Side-chain changes at a nanobody interface with ATG12

The chosen site on the ubiquitin-like protein ATG12 posed a problem of mixed chemistry. Aromatic and aliphatic side chains from a helix and neighbouring strands lay among acids, lysines and polar loops, so a binder had to cover nonpolar surface while accommodating groups that would otherwise be solvated. The binder was a 123-residue nanobody (VHH). All structures and outcomes described here were computed, and none was measured in a laboratory.

Target sequence: MAETTEKTEVASPTSAEAGSFPQTSDQRKKIDVLLKGAGDAPIMKKKKWAVDPTKKVSWIIEFIRKYIKCEPHESLFLYVNQSFAPSPDQEMQNLYECFGSDGKLILHYCKTQAWG

Starting nanobody: QVQLVESGGGLVQAGGSLRLSCAASESTSRLKAMGWFRQAPGPEREFVATINWRSGGEYYRNSVKGRFTISRDNAKNTVYLQMNNMKPEDTAVYYCAAFLYSPYDPYYLDTYWGQGTQVTVSS

Structure prediction before any mutation:
Amino acid sequence: MAETTEKTEVASPTSAEAGSFPQTSDQRKKIDVLLKGAGDAPIMKKKKWAVDPTKKVSWIIEFIRKYIKCEPHESLFLYVNQSFAPSPDQEMQNLYECFGSDGKLILHYCKTQAWG
Amino acid sequence: QVQLVESGGGLVQAGGSLRLSCAASESTSRLKAMGWFRQAPGPEREFVATINWRSGGEYYRNSVKGRFTISRDNAKNTVYLQMNNMKPEDTAVYYCAAFLYSPYDPYYLDTYWGQGTQVTVSS
């Protein structure tokens, strides 16, 4: 069983089925997202993830839920820099351009609605 | 350090327009982005719009696209939010925010908030 500590779902069509990393555009770069647990959320074994900038916040939330094995009834909240929750339909590119630093974007996740 | 001063809030009829301004107290090379957030009755402050200070890239909450426009005046360290075709659901306290590169941790932004300005849209 391959460990799921790799990148999340590839951002591009996986037309190169040889298992290589697909590139959907020569103009797009992956965003390094640093996921930090807060409150009672489990700490992820792998914290840094290369994410397709076209992915939405909702996709990241679902990725984290699956990775930490959230029960269906549990909520997961995602926060930018312990300051605010981004809109679920916001693209990661937008978050990175406004809130990223030094090639990385820090997001905190928790199971309870919290501010920072 | 950075102080944010909002202005331009008030009462407007549905379909009307308002323009918010927010001036930052200092110009700094650390400024990454400025933007607007709002809080209606309820616990959460929601994203409205941000602008990348260097590139000028603009990002909007989907419910305000086409109605609201964010802009900046770098010379005045000021960000603006032009709000057109306003709806009662836009009623909220609007907060200006500034996001600065941290001098101590390259992966974090320091966040500064204004005091808020009330915007009320009457039907």

Residues were numbered sequentially along each chain, without an antibody numbering scheme. Each trial changed the parent sequence, meaning the best design up to that point, and was compared with it. Changed positions always belong to the binder.

Trial 1. The changes were Y to R at position 59 in CDR2 and Y to L at position 101 in CDR3. Y59 had lain against the target's helical N94, E97 and C98, hydrogen bonding to E97, while Y101 had touched target S101. The predicted consequence was that binding worsened greatly. The variant could not be placed reliably on the target. Losing the broad tyrosine contact with the helix was a plausible cause, although the two changes were not separated.

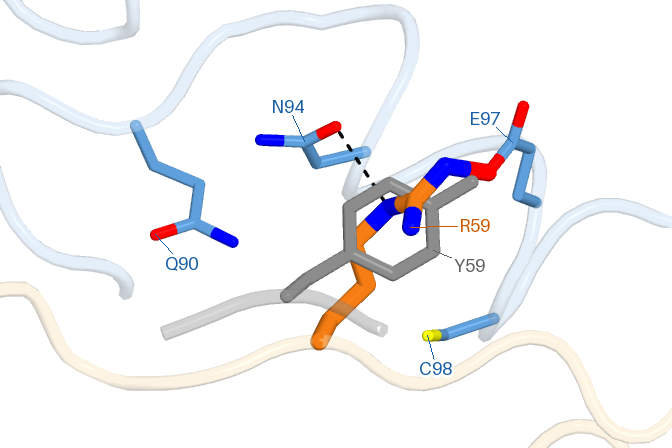
Y to R at position 59 near target Q90, N94, E97 and C98, with the old side chain gray, the new one orange and target residues blue. Dashes in these pictures mark polar contacts in a single prediction; the description keeps to bonds found in a majority of the models.

Trial 2. In CDR3, Y to L at position 107 was combined with Y to I at position 108. Y107 had rested on target K104 and I106, and Y108 had contacted I106 and hydrogen bonded to target K36. Under these changes, predicted affinity hardly moved. L107 retained K104, whereas I108 only grazed I106 and made no bond to K36. Branched hydrocarbon side chains apparently sufficed beside these strands.

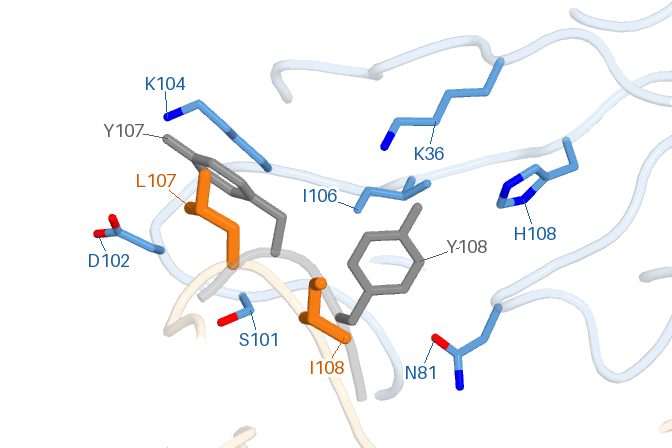
Y to L at position 107 and Y to I at position 108, with target residues including K36, K104 and I106.

Trial 3. This trial paired F to L at position 99 with Y to V at position 108, both in CDR3. Binder F99 had packed against target F84 and F99, and Y108 against target I106, with a bond to K36. Benchmarked against the parent sequence, the variant ranked far lower for predicted binding. No dependable binding geometry emerged. Since the similar isoleucine had been tolerated at 108, suspicion fell on the disrupted aromatic cluster, though a cost from the smaller valine could not be excluded.

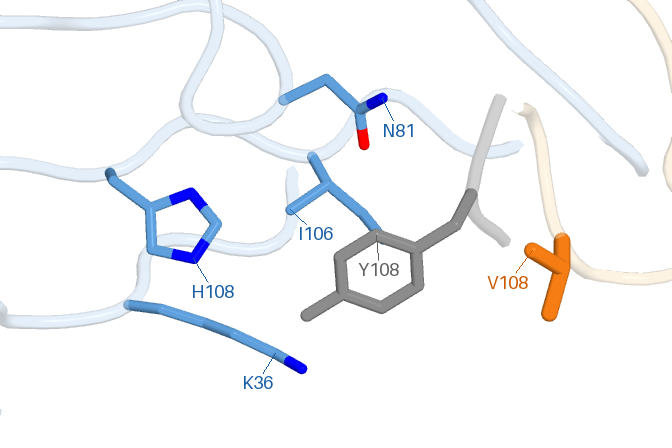
Y to V at position 108, with the variant laid onto the earlier design's pose near target K36, N81, I106 and H108.

Trial 4. The change was L to M at position 31, a CDR1 residue with no persistent target contact. It seemed to leave predicted affinity intact. Methionine likewise made no lasting contact, which probably explained why exchanging these nonpolar residues mattered little.

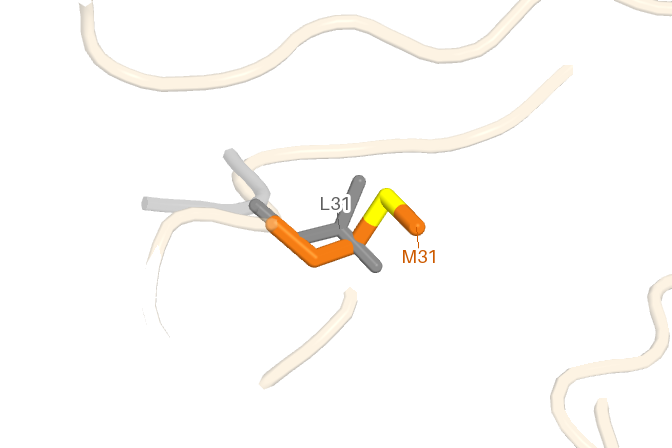
L to M at position 31, with no target residue close enough to be drawn.

Trial 5. Y to D at position 108 replaced the CDR3 tyrosine that reached target K36 and I106. Binding was predicted to worsen, and the variant's placement became uncertain. An acid might pair with a lysine, but aspartate is short and costly to desolvate. Given the tolerance of isoleucine, charge beside the nonpolar I106 was a likelier problem than the missing tyrosine hydroxyl.

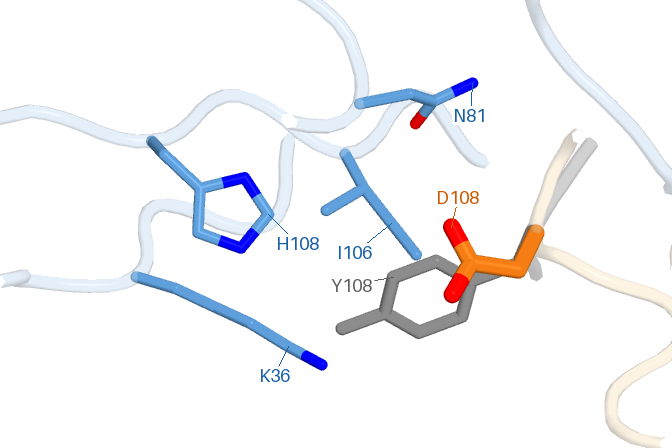
Y to D at position 108, near target K36, N81, I106 and H108.

Trial 6. The change was K to Y at position 32 in CDR1. The lysine had hydrogen bonded to the backbone of target E97 and lain against C98. With this change, computed affinity moved sharply downward, and no reliable complex was obtained. A flexible, positive side chain probably suited the backbone carbonyls at the end of the target helix better than a rigid ring did.

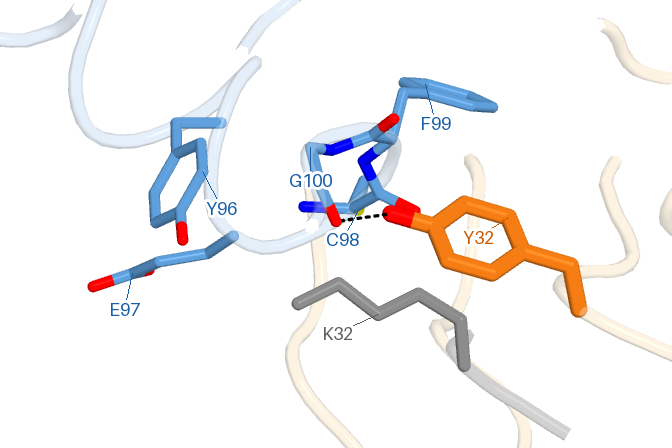
K to Y at position 32, beside target Y96, E97, C98, F99 and G100.

Trial 7. Y to H at position 101 altered the CDR3 residue resting on target S101. The variant ranked about equally with the parent sequence for predicted binding. Histidine only brushed S101, and the bonds from binder K32 to target E97 and from binder P106 to target S101 disappeared. The tyrosine contact thus appeared peripheral, and neither bond seemed indispensable.

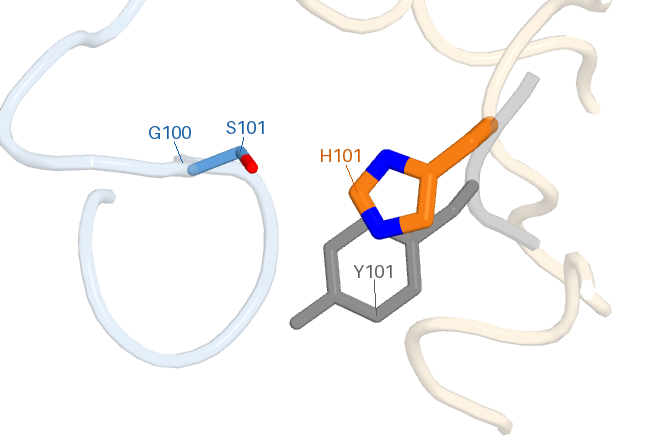
Y to H at position 101, near target G100 and S101.

Trial 8. K to R at position 32 accompanied Y to E at position 108. K32 had engaged target E97 and C98, and Y108 target K36 and I106. Together the changes seemed to diminish predicted affinity, leaving no trustworthy docking arrangement. The result was consistent with an acid being unsuitable at 108, as in trial 5, but the effect of arginine remained unresolved.

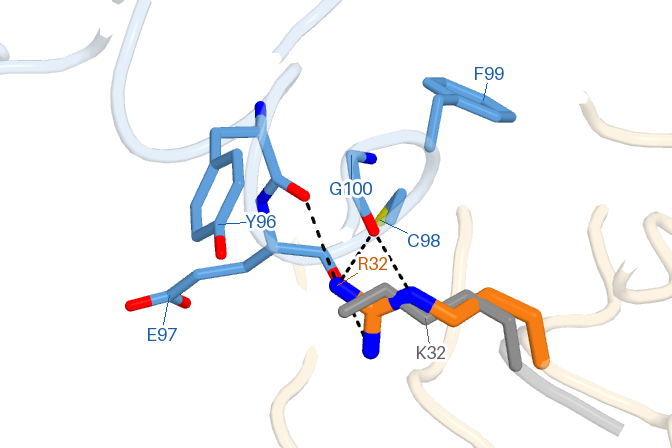
K to R at position 32, beside target Y96, E97, C98, F99 and G100.

Trial 9. The change was L to I at position 109 in CDR3, where leucine had contacted target F99 and formed a backbone hydrogen bond to target N81. In the prediction, binding held. Isoleucine preserved both interactions and also reached target G100 and S101, while binder Y107 lost target I106. The isomers probably served equally because both offered hydrocarbon to the phenylalanine and the same backbone to N81.

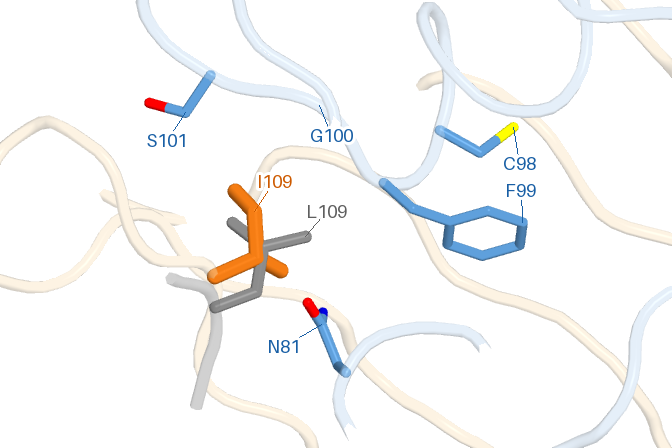
L to I at position 109, near target N81, C98, F99, G100 and S101.

Trial 10. A to T at position 33 replaced a CDR1 alanine that had touched target C98. Under this change, predicted affinity moved upward, and the variant became the parent sequence. Threonine kept the contact and added a hydrogen bond to the C98 backbone. Binder K32 also reached target F99, although binder E44 lost its bond to target Q113. The somewhat larger side chain probably engaged the helix end more fully than a methyl group could.

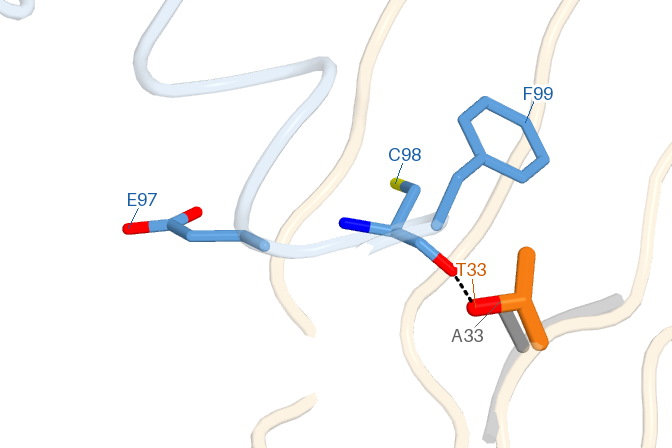
A to T at position 33, beside target E97, C98 and F99.

Trial 11. T to N at position 33 exchanged the threonine that now touched C98 and bonded to its backbone. Against the parent sequence, the variant ranked about level for predicted binding. Asparagine retained the bond without the packing, and binder F37 gained contact with target F99 amid other small shifts. An amide could apparently stand in for the hydroxyl, but threonine was kept.

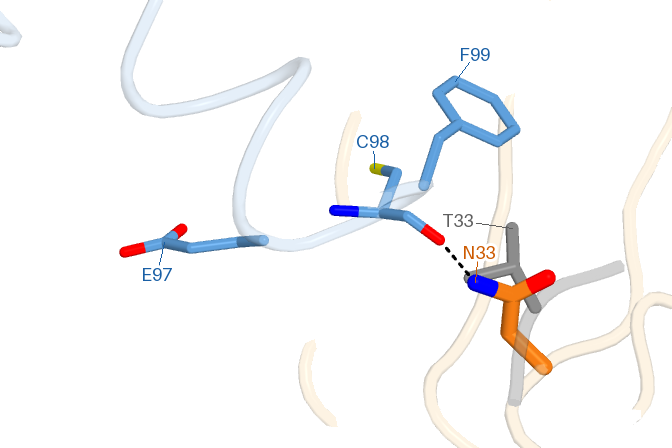
T to N at position 33, beside target E97, C98 and F99.

Trial 12. The change was P to N at position 106 in CDR3. Proline had lain against target D102, with its backbone bonded to target S101. The replacement seemed to leave computed affinity intact. Asparagine reproduced both interactions, suggesting that they depended more on the path of the loop than on the proline ring.

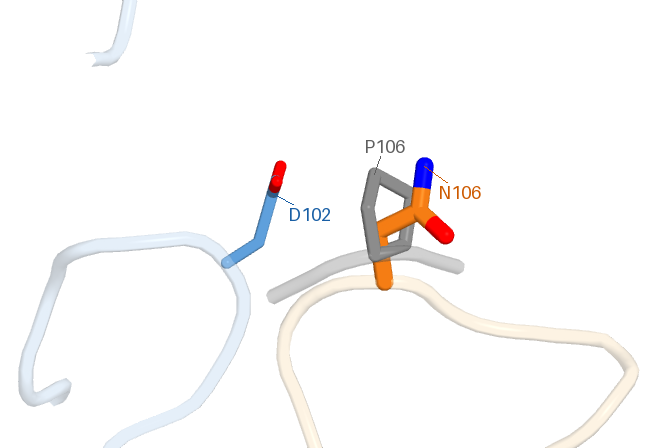
P to N at position 106, beside target D102.

Trial 13. Two CDR3 changes were combined, Y to I at position 107 and T to S at position 111. In the parent sequence, Y107 had contacted target D102, K104 and I106, while T111 had only skimmed target N81 and S83. Binding was predicted to improve, and both changes were carried forward. I107 rested on D102 and I106, and S111 hydrogen bonded to N81. Binder F99 also reached N81, and binder W113 reached S83. Smaller side chains may have let the loop settle closer, but neither change could be credited alone.

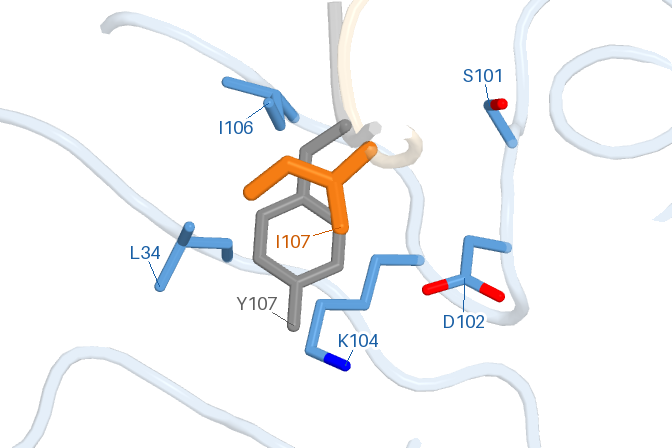
Y to I at position 107, near target L34, S101, D102, K104 and I106.

Trial 14. N to L at position 52 replaced a CDR2 asparagine that had hydrogen bonded to the backbone of target E97. Predicted affinity moved upward, making this variant the parent sequence. Leucine gave up the bond and packed against target C98. Binder T50, W113 and Q39 gained contacts with target F99, F84 and G116, respectively. Covering the fairly nonpolar cysteine was probably worth more than a hydrogen bond for which water could compete.

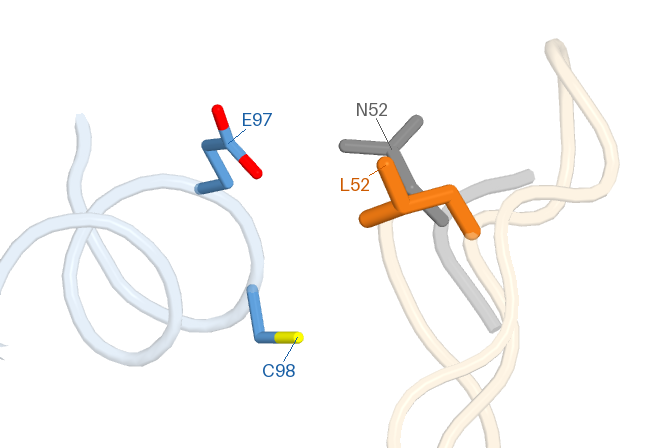
N to L at position 52, beside target E97 and C98.

Trial 15. The change was I to L at position 107, where isoleucine now lay against target K104 and I106. The variant ranked about equally with the parent sequence for predicted binding. As in trial 2, leucine contacted K104 without I106. The hydrocarbon stem of the lysine apparently offered an adequate surface for either isomer, and isoleucine was retained.

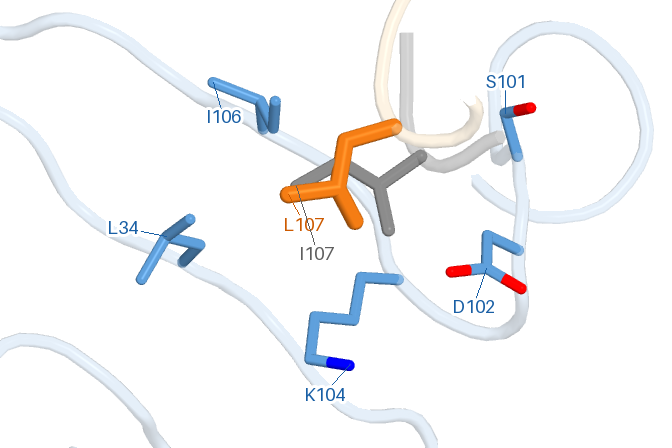
I to L at position 107, near target L34, S101, D102, K104 and I106.

Trial 16. T to P at position 33 replaced the threonine bonded to the backbone of target C98. This seemed to leave predicted affinity essentially intact. Proline, which cannot donate a hydrogen bond, instead packed against target F99. Binder L52 lost its C98 contact, while binder K32 exchanged packing on target F99 for a bond to the target G100 backbone. Nonpolar contact could apparently compensate for the missing bond at 33.

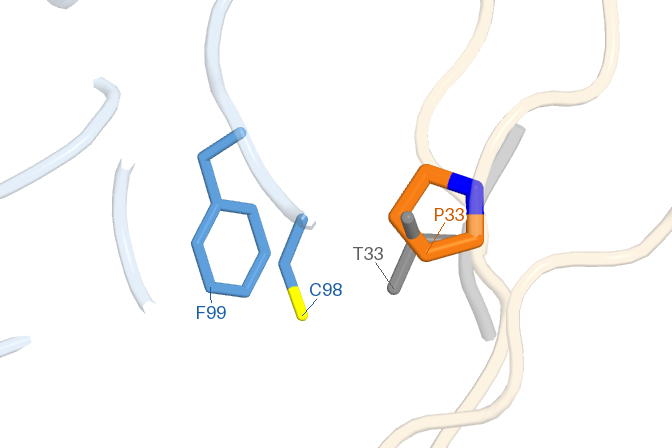
T to P at position 33, beside target C98 and F99.

The best design was that of trial 14, carrying A to T at position 33, N to L at position 52, Y to I at position 107 and T to S at position 111. It ranked far above the starting nanobody for predicted binding, and its interface was modelled with confidence.

Final nanobody: QVQLVESGGGLVQAGGSLRLSCAASESTSRLKTMGWFRQAPGPEREFVATILWRSGGEYYRNSVKGRFTISRDNAKNTVYLQMNNMKPEDTAVYYCAAFLYSPYDPIYLDSYWGQGTQVTVSS

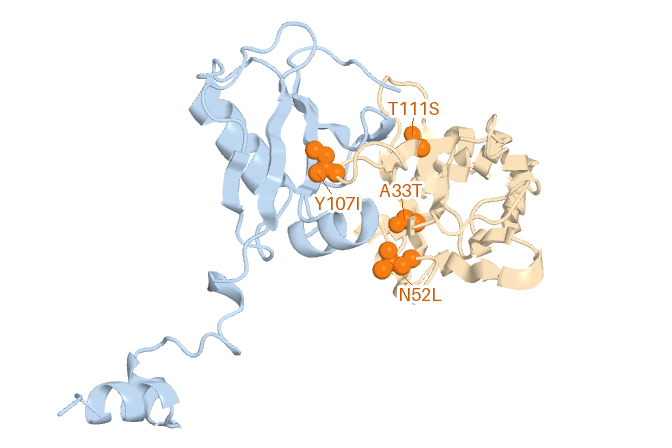
The whole final complex, with the target pale blue, the binder pale orange and side chains differing from the start shown as orange spheres.

Overall, the predictions favored close coverage of the target helix around E97, C98 and F99. On the binder, this meant lysine at 32, threonine at 33 (with asparagine or proline comparable) and leucine at 52. Binder Y59 on the helix and binder F99 against target F84 and F99 appeared worth preserving, although each was changed only in a pair. Framework residues F37, R45, F47 and W113 also surrounded target F84, while binder R61 and N62 bonded to target S87 and D89, but none of these was varied.

Along CDR3, the predictions favored isoleucine or leucine at 107, in combination with serine at 111 near target N81. They accepted tyrosine or isoleucine at 108 and either leucine or isoleucine at 109. Binder positions 31, 101 and 106 tolerated the replacements tried in isolation. The changes to avoid were tyrosine at 32, an acid at 108 despite the nearby target K36, and the paired losses of aromatic residues at 59 and 101 or at 99 and 108.